Designing a nanobody against a TUG ubiquitin-like domain

This site on the TUG ubiquitin-like domain-containing protein of Neoptera mixes charged side chains, exposed backbone and oily patches across helices and loops. A binder has to cover nonpolar surface while giving the polar groups it buries partners to replace water.

Target sequence: MAGSKTIIVLAPNFKRQSVKVSPNTTILQILEEVCKKQDLNPEEYDIKHHNHVLDPSTIVRFSGLPNNAQLEMITSKKIRQESAITLGLQLESGSRPMGDFLPSGW

Starting nanobody: QVQLVETGGGLVQPGGSLRLSCTASGFTLSFYRTTWYRQAPGKQRELVAVIRGVGGGTNYTDSVRGRFTISRDNTKNMVYLQMNSLKPEDTAVYYCNVRNSDSWGQGTQVTVSS

Co-folded model of the target and the binder:
């Protein structure tokens, strides 16, 4: 019974993937397992629970996630930021936090 | 736990070399972009080098191009920064970062001094 739990992840193709986790499994490890099984690139995605994007470094023990928690994949922070720039939502600000936006080519 | 640890800094004379290491645990480095940054006292943190996850493409800021090389060892879950022809202006604390994270390690000090 090693404290295992099952997490359900809704992938972008709308299929649900069960992931068996331990208390020390990270959110990144959950993402990586789903992406391996569905031939997806983990760098392109984050994980959310309800309306909150989970911190990728969080471990299951501290996440507050119940057994059979329903998680959803969402496009990564990098892709969301690039899409906002493409749509012109980041007009002429001139300065951005280093951690939220990287120069083109990076 | 997700962790990045920077090592390999030190004191070196101008023209010397150092190799910095970024060791990851709790995730697989090769999936993700890894970026080296540096911060000198009283200055803003600046980009130095990047290695991309898929494809492994690299890029460098102009002041280090040709002198520094970023690389990755997937079997050890490590990223390196080989720094050659070091100059006093390279003196800084060096940090690695993955997935454009807001979470920063303690970094590793590089001091280039005669």
């Amino acid at each position: 019974m090693a404290g295992s739990k099952t997490i359900i992840v809704l992938a972008p193709n709308f299929k649900r993937q069960s992931v068996k986790v331990s208390p020390n499994t990270t959110i990144l490890q959950i993402l990586e397992e789903v992406c391996k099984k569905q031939d997806l690139n983990p760098e392109e995605y984050d994980i959310k629970h309800h309306n909150h994007v989970l911190d990728p470094s969080t471990i299951v023990r501290f996440s507050g996630l119940p057994n059979n928690a329903q998680l959803e994949m969402i496009t990564s922070k990098k892709i969301r930021q690039e899409s906002a720039i493409t749509l012109g939502l980041q007009l002429e600000s001139g300065s951005r936090p280093m951690g939220d936006f990287l120069p083109s080519g990076w | 736990q997700v962790q990045l640890v920077e090592t390999g800094g030190g004191l070196v004379q101008p023209g010397g070399s150092l190799r910095l290491s970024c060791t990851a645990s709790g995730f697989t480095l090769s999936f993700y972009r890894t970026t080296w940054y540096r911060q000198a006292p009283g200055k803003q943190r600046e980009l130095v080098a990047v290695i991309r996850g898929v494809g492994g493409g690299t890029n460098y800021t102009d002041s280090v191009r040709g002198r520094f090389t970023i690389s990755r060892d997937n079997t050890k879950n490590m990223v390196y920064l080989q720094m050659n022809s070091l100059k006093p202006e390279d003196t800084a604390v060096y940090y690695c970062n993955v997935r454009n994270s807001d979470s920063w390690g303690q970094g590793t000090q590089v001091t280039v001094s005669s």

Residues are numbered sequentially along each chain, not by an antibody scheme. All structures and binding outcomes here are computed estimates, and none has been measured. Every edit is in the binder, and each mutant is compared with the parent sequence, meaning the best design so far.

1. Binder V50, in CDR2, packs against target W106. What does V50Y do? Predicted binding is reduced, and the mutant has no reliable modelled pose. Tyrosine may be too bulky for the space beside the tryptophan. V50 stays.

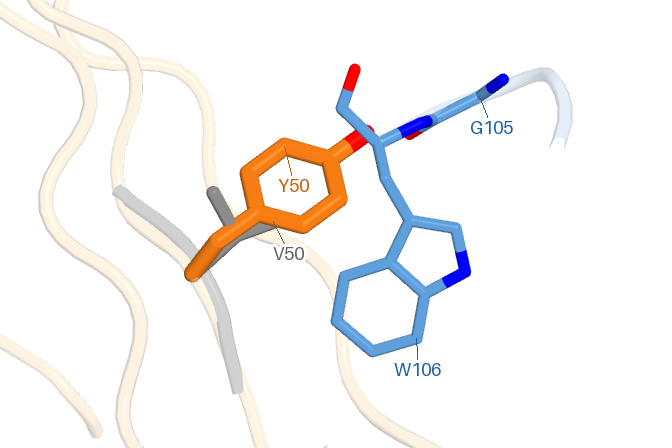
V50Y overlaid on the parent's pose near target G105 and W106, with the old side chain gray, the new one orange and target residues blue. Here and below, any dashes link polar atoms that lie close in one sampled model; the discussion ignores those that don't recur across predictions.

2. Binder F31, in CDR1, lies against target E32, K36 and P42, while G53, in CDR2, grazes target E43. How do F31H and G53L fare together? The mutant ranks lower and cannot be placed with confidence. Histidine offers less oily surface, and leucine adds bulk where glycine had no side chain. Either could be responsible, and both are dropped.

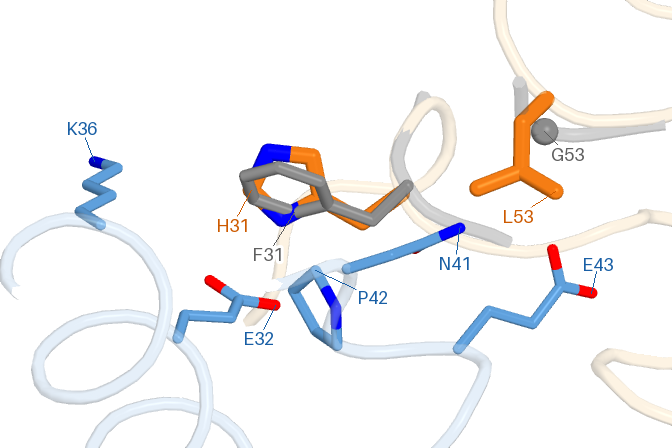
F31H and G53L overlaid on the parent's pose near target E32, K36, N41, P42 and E43.

3. Binder Y32, in CDR1, packs on target L28, E32, P42 and E43 and hydrogen-bonds to that E32. What follows from Y32K? It is predicted to weaken binding, leaving no dependable pose. Lysine's charge might seem to suit two glutamates, but a flexible chain probably cannot replace the ring's broad packing. Y32 stays.

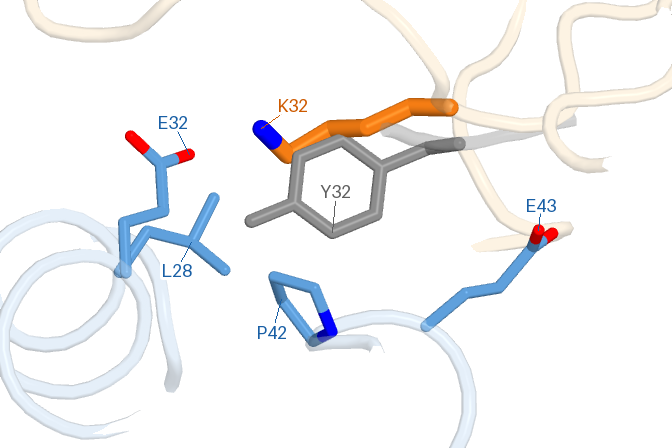
Y32K overlaid on the parent's pose near target L28, E32, P42 and E43.

4. Binder T35, in CDR1, has no consistent contact with the target. What does T35L do? Predicted binding is improved. The leucine packs on target L102, while binder R33 leaves that residue for target E43 and I79. A nonpolar side chain probably covers this oily spot better than threonine does. T35L joins the parent sequence.

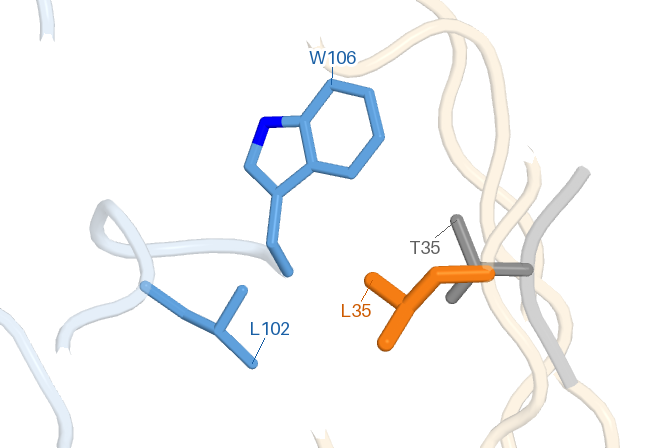
T35L with target L102 and W106.

5. Binder R52, in CDR2, hydrogen-bonds to the backbone of target G105. How does R52L fare? The mutant is a poorer predicted binder. Leucine finds no lasting contact and the pose shifts, separating binder R33, L35 and L47 from target I79, L102 and P103, respectively. Arginine's hydrogen bond, which a leucine side chain cannot make, may help hold this target loop in position. R52 stays.

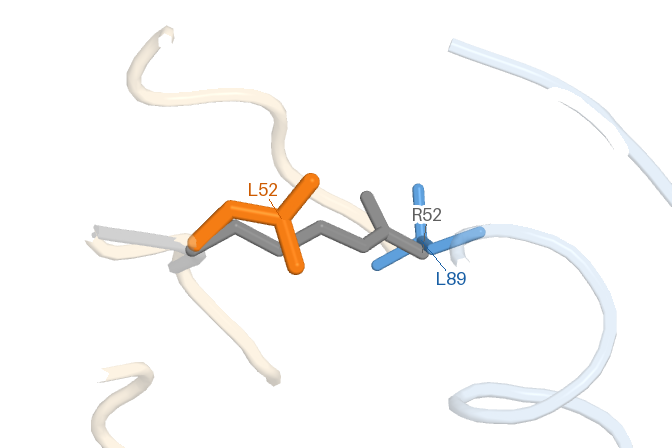
R52L near target L89, with the parent binder overlaid on the mutant's pose.

6. Binder L35 rests on target L102. What happens with L35V? The mutant ranks higher. Valine packs on target W106 instead, and binder R99 gains packing on target L28 and a hydrogen bond to the backbone of target P42. Binder L47 loses target L102, and binder N59 loses target W106. The gain may come from this rearrangement more than from valine itself. V35 is carried forward.

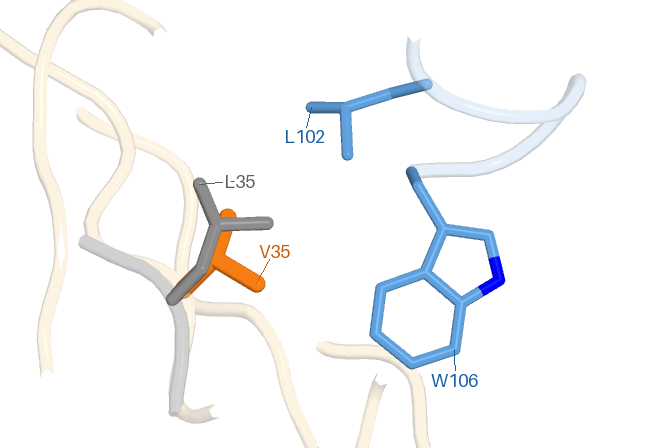
L35V with target L102 and W106.

7. Binder D102, in CDR3, sits near the like charge of target D100. What does D102N do? Predicted binding is unchanged. Asparagine only brushes target D100, and binder N100 loses a hydrogen bond to the backbone of target G99. The repulsion may be minor, or its relief may be offset by the lost bond. The edit is not kept.

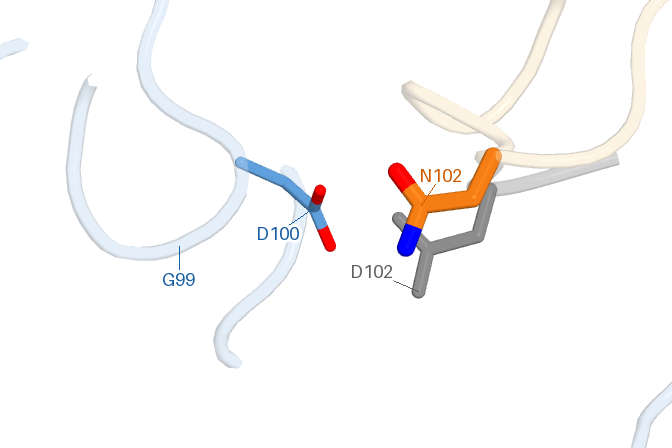
D102N with target G99 and D100.

8. Binder S103, in CDR3, makes no regular contact with the target. How does S103Q fare? It ranks about level with the parent sequence. Glutamine just reaches target D55 and S57, and binder V2 gains packing on target L28, but binder N100 loses its bond to target G99. Such glancing polar contact probably adds little. S103 stays.

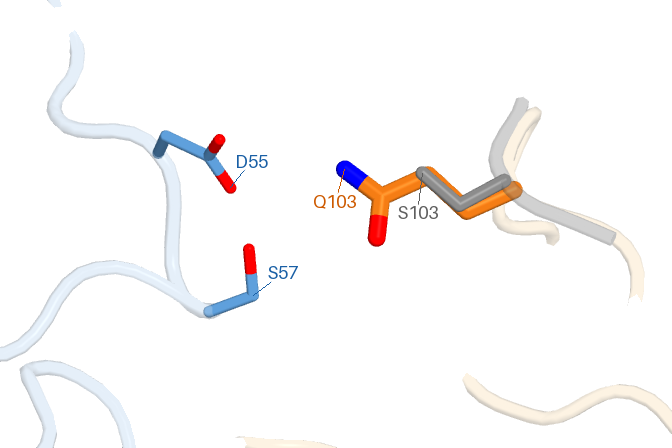
S103Q with target D55 and S57.

9. Binder V54, in CDR2, grazes target N41, and binder S103 has no steady partner. What do V54L and S103Q do together? Predicted binding is essentially unchanged. Leucine packs on target N41, while glutamine again skims target D55 and S57. An oily group probably gains little by covering a polar amide. Neither edit is kept.

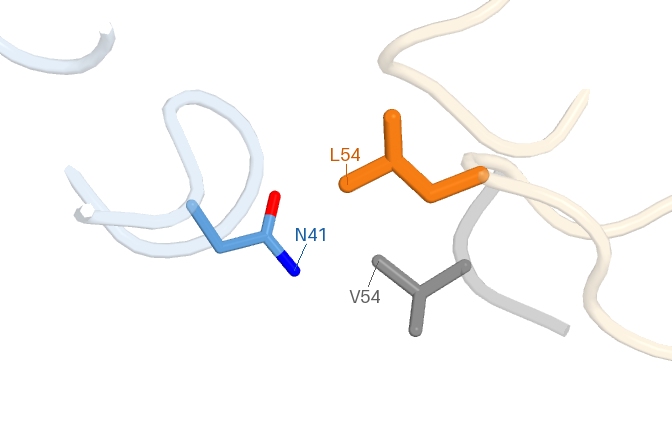
V54L with target N41.

10. Binder T28, in CDR1, hydrogen-bonds to target E32 through both backbone and side chain. What follows from T28V? Predicted binding is sharply reduced, and no trustworthy pose emerges. Valine has nearly threonine's shape but puts a methyl in place of the hydroxyl, which suggests that the hydroxyl's bond to the glutamate is important. T28 stays.

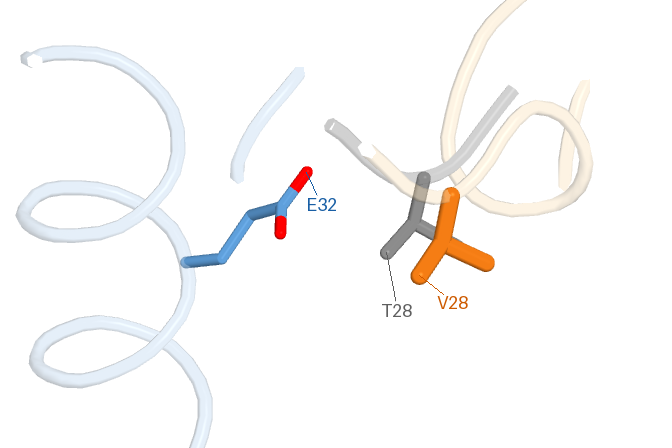
T28V with target E32.

11. Binder R33, in CDR1, packs on target E43 and W106. It also makes a salt bridge and a backbone hydrogen bond to the glutamate, and bonds to the tryptophan's backbone. What does R33Y do? The mutant ranks far lower, with no confident placement. Tyrosine lacks the positive charge and multiple hydrogen-bond donors that probably let arginine link these two parts of the target. R33 stays.

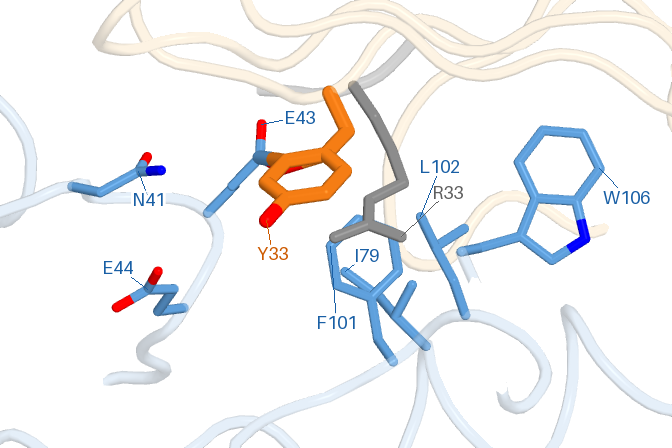
R33Y with target N41, E43, E44, I79, F101, L102 and W106.

12. Binder R99, in CDR3, packs on target L28, bonds to the backbone of target P42 and Y45, and forms a salt bridge with target D46. How does R99K fare? It is predicted to weaken binding greatly. Yet lysine keeps the contacts with target L28, Y45 and D46, trades the P42 bond for one to target E43, and adds target P56 and S76. Binder S101 and D102 also gain bonds to target D55. These contacts do not explain the drop, though arginine's flat guanidinium group may matter beyond its charge. R99 stays.

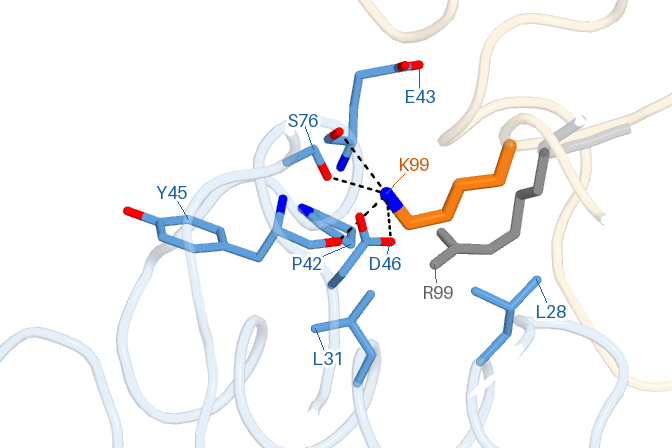
R99K with target L28, L31, P42, E43, Y45, D46 and S76.

13. Binder F31 packs on target E32, K36 and P42, and binder S103 has no steady partner. What do F31Y and S103Q do together? The mutant is about as good a predicted binder as the parent sequence. Tyrosine keeps target E32 and P42 but loses K36, and glutamine lightly touches target D55 and S57. Retaining a six-membered ring seems to preserve enough packing. Neither edit is kept.

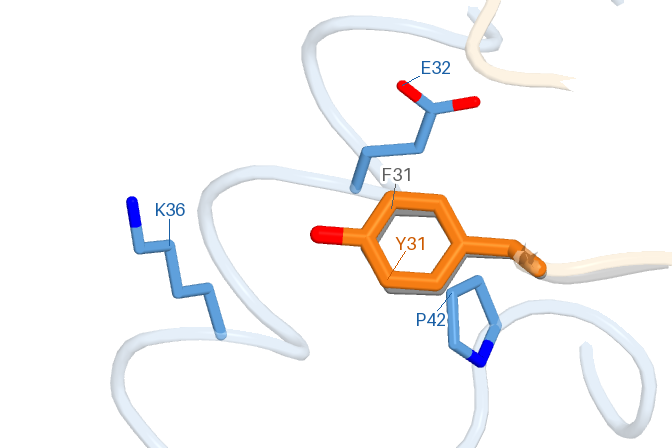
F31Y with target E32, K36 and P42.

14. Binder S101 and S103, both in CDR3, lack consistent target contacts. How do S101V and S103Q fare together? Predicted binding is improved. Valine grazes target L28, and glutamine now hydrogen-bonds to target S57. Binder R99 leaves target L28 and P42 for a backbone bond to target K78, a salt bridge with target E82 and packing on target L102, while binder V35 loses target W106. Since S103Q alone makes no real difference, S101V probably tips the balance, perhaps by repositioning CDR3, though it may need the glutamine. Both are carried forward.

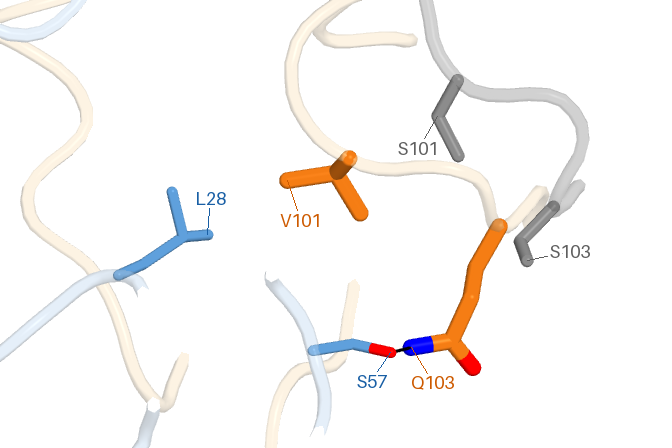
S101V and S103Q with target L28 and S57.

15. Binder V35 now packs on target L102. What does V35L do in this setting? The mutant ranks higher. Leucine keeps that contact, and binder R33 and R99 both gain packing on target I79. R99 also bonds to the backbone of target G99, giving up its bond to target K78 and its salt bridge with target E82. Valine is favored over leucine before the CDR3 edits, so the preferred size here appears to depend on the surroundings. L35 is carried forward.

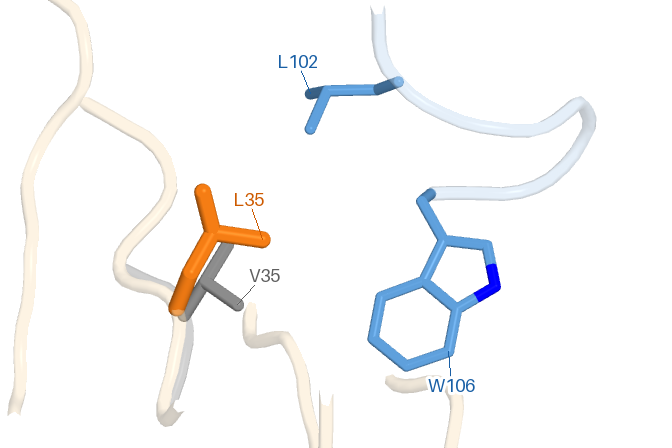
V35L with target L102 and W106.

16. Binder R99 now packs on target K78, I79 and L102 and bonds to the backbone of target G99 and D100. What follows from R99W? The mutant is a much poorer predicted binder. Tryptophan packs on target D100, F101 and L102 but makes neither hydrogen bond, and binder R33 loses target I79. With the lysine result, this suggests that neither bulk nor charge alone replaces arginine's reach and bonding geometry. R99 stays.

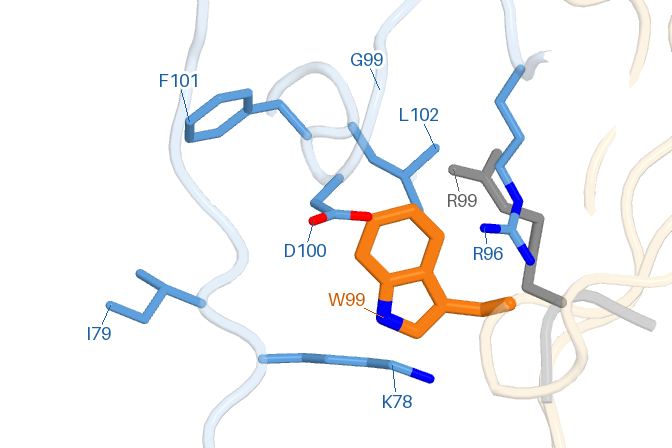
R99W with target K78, I79, R96, G99, D100, F101 and L102.

The best design is mutant 15, which carries T35L, S101V and S103Q. It ranks far higher than the starting nanobody, and its interface is predicted with confidence.

Final sequence: QVQLVETGGGLVQPGGSLRLSCTASGFTLSFYRTLWYRQAPGKQRELVAVIRGVGGGTNYTDSVRGRFTISRDNTKNMVYLQMNSLKPEDTAVYYCNVRNVDQWGQGTQVTVSS

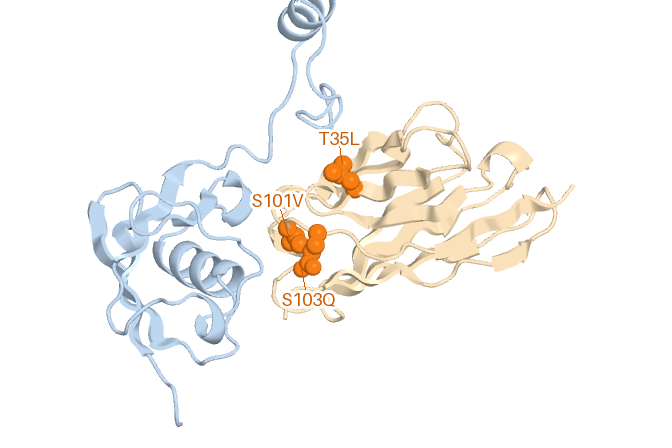
The final complex, with the target pale blue, the binder pale orange and side chains that differ from the start shown as orange spheres.

Against this target, the predictions favor an interface centered on CDR1. Target E32 wants hydrogen bonds from binder T28 and Y32. Aromatic rings at binder 31 and 32 cover the surface around target E32 and P42, with phenylalanine or tyrosine tolerated at 31. Target E43 wants the positive charge of binder R33, which also reaches target I79 and W106.

The target loop from G99 to W106 calls for both nonpolar packing and partners for its backbone. The predictions favor binder L35 or V35, depending on CDR3, with L47 and compact V50 on the oily side chains, and arginines at binder 52 and 99 on the backbone. Binder V101 and Q103 are favored as a pair.

The edits to avoid are those that strip hydrogen bonding from binder 28 or 52, replace arginine at 33 or 99, trade the ring at 32 for lysine, or put a bulky ring at 50. Extra contacts alone do not ensure better predicted binding.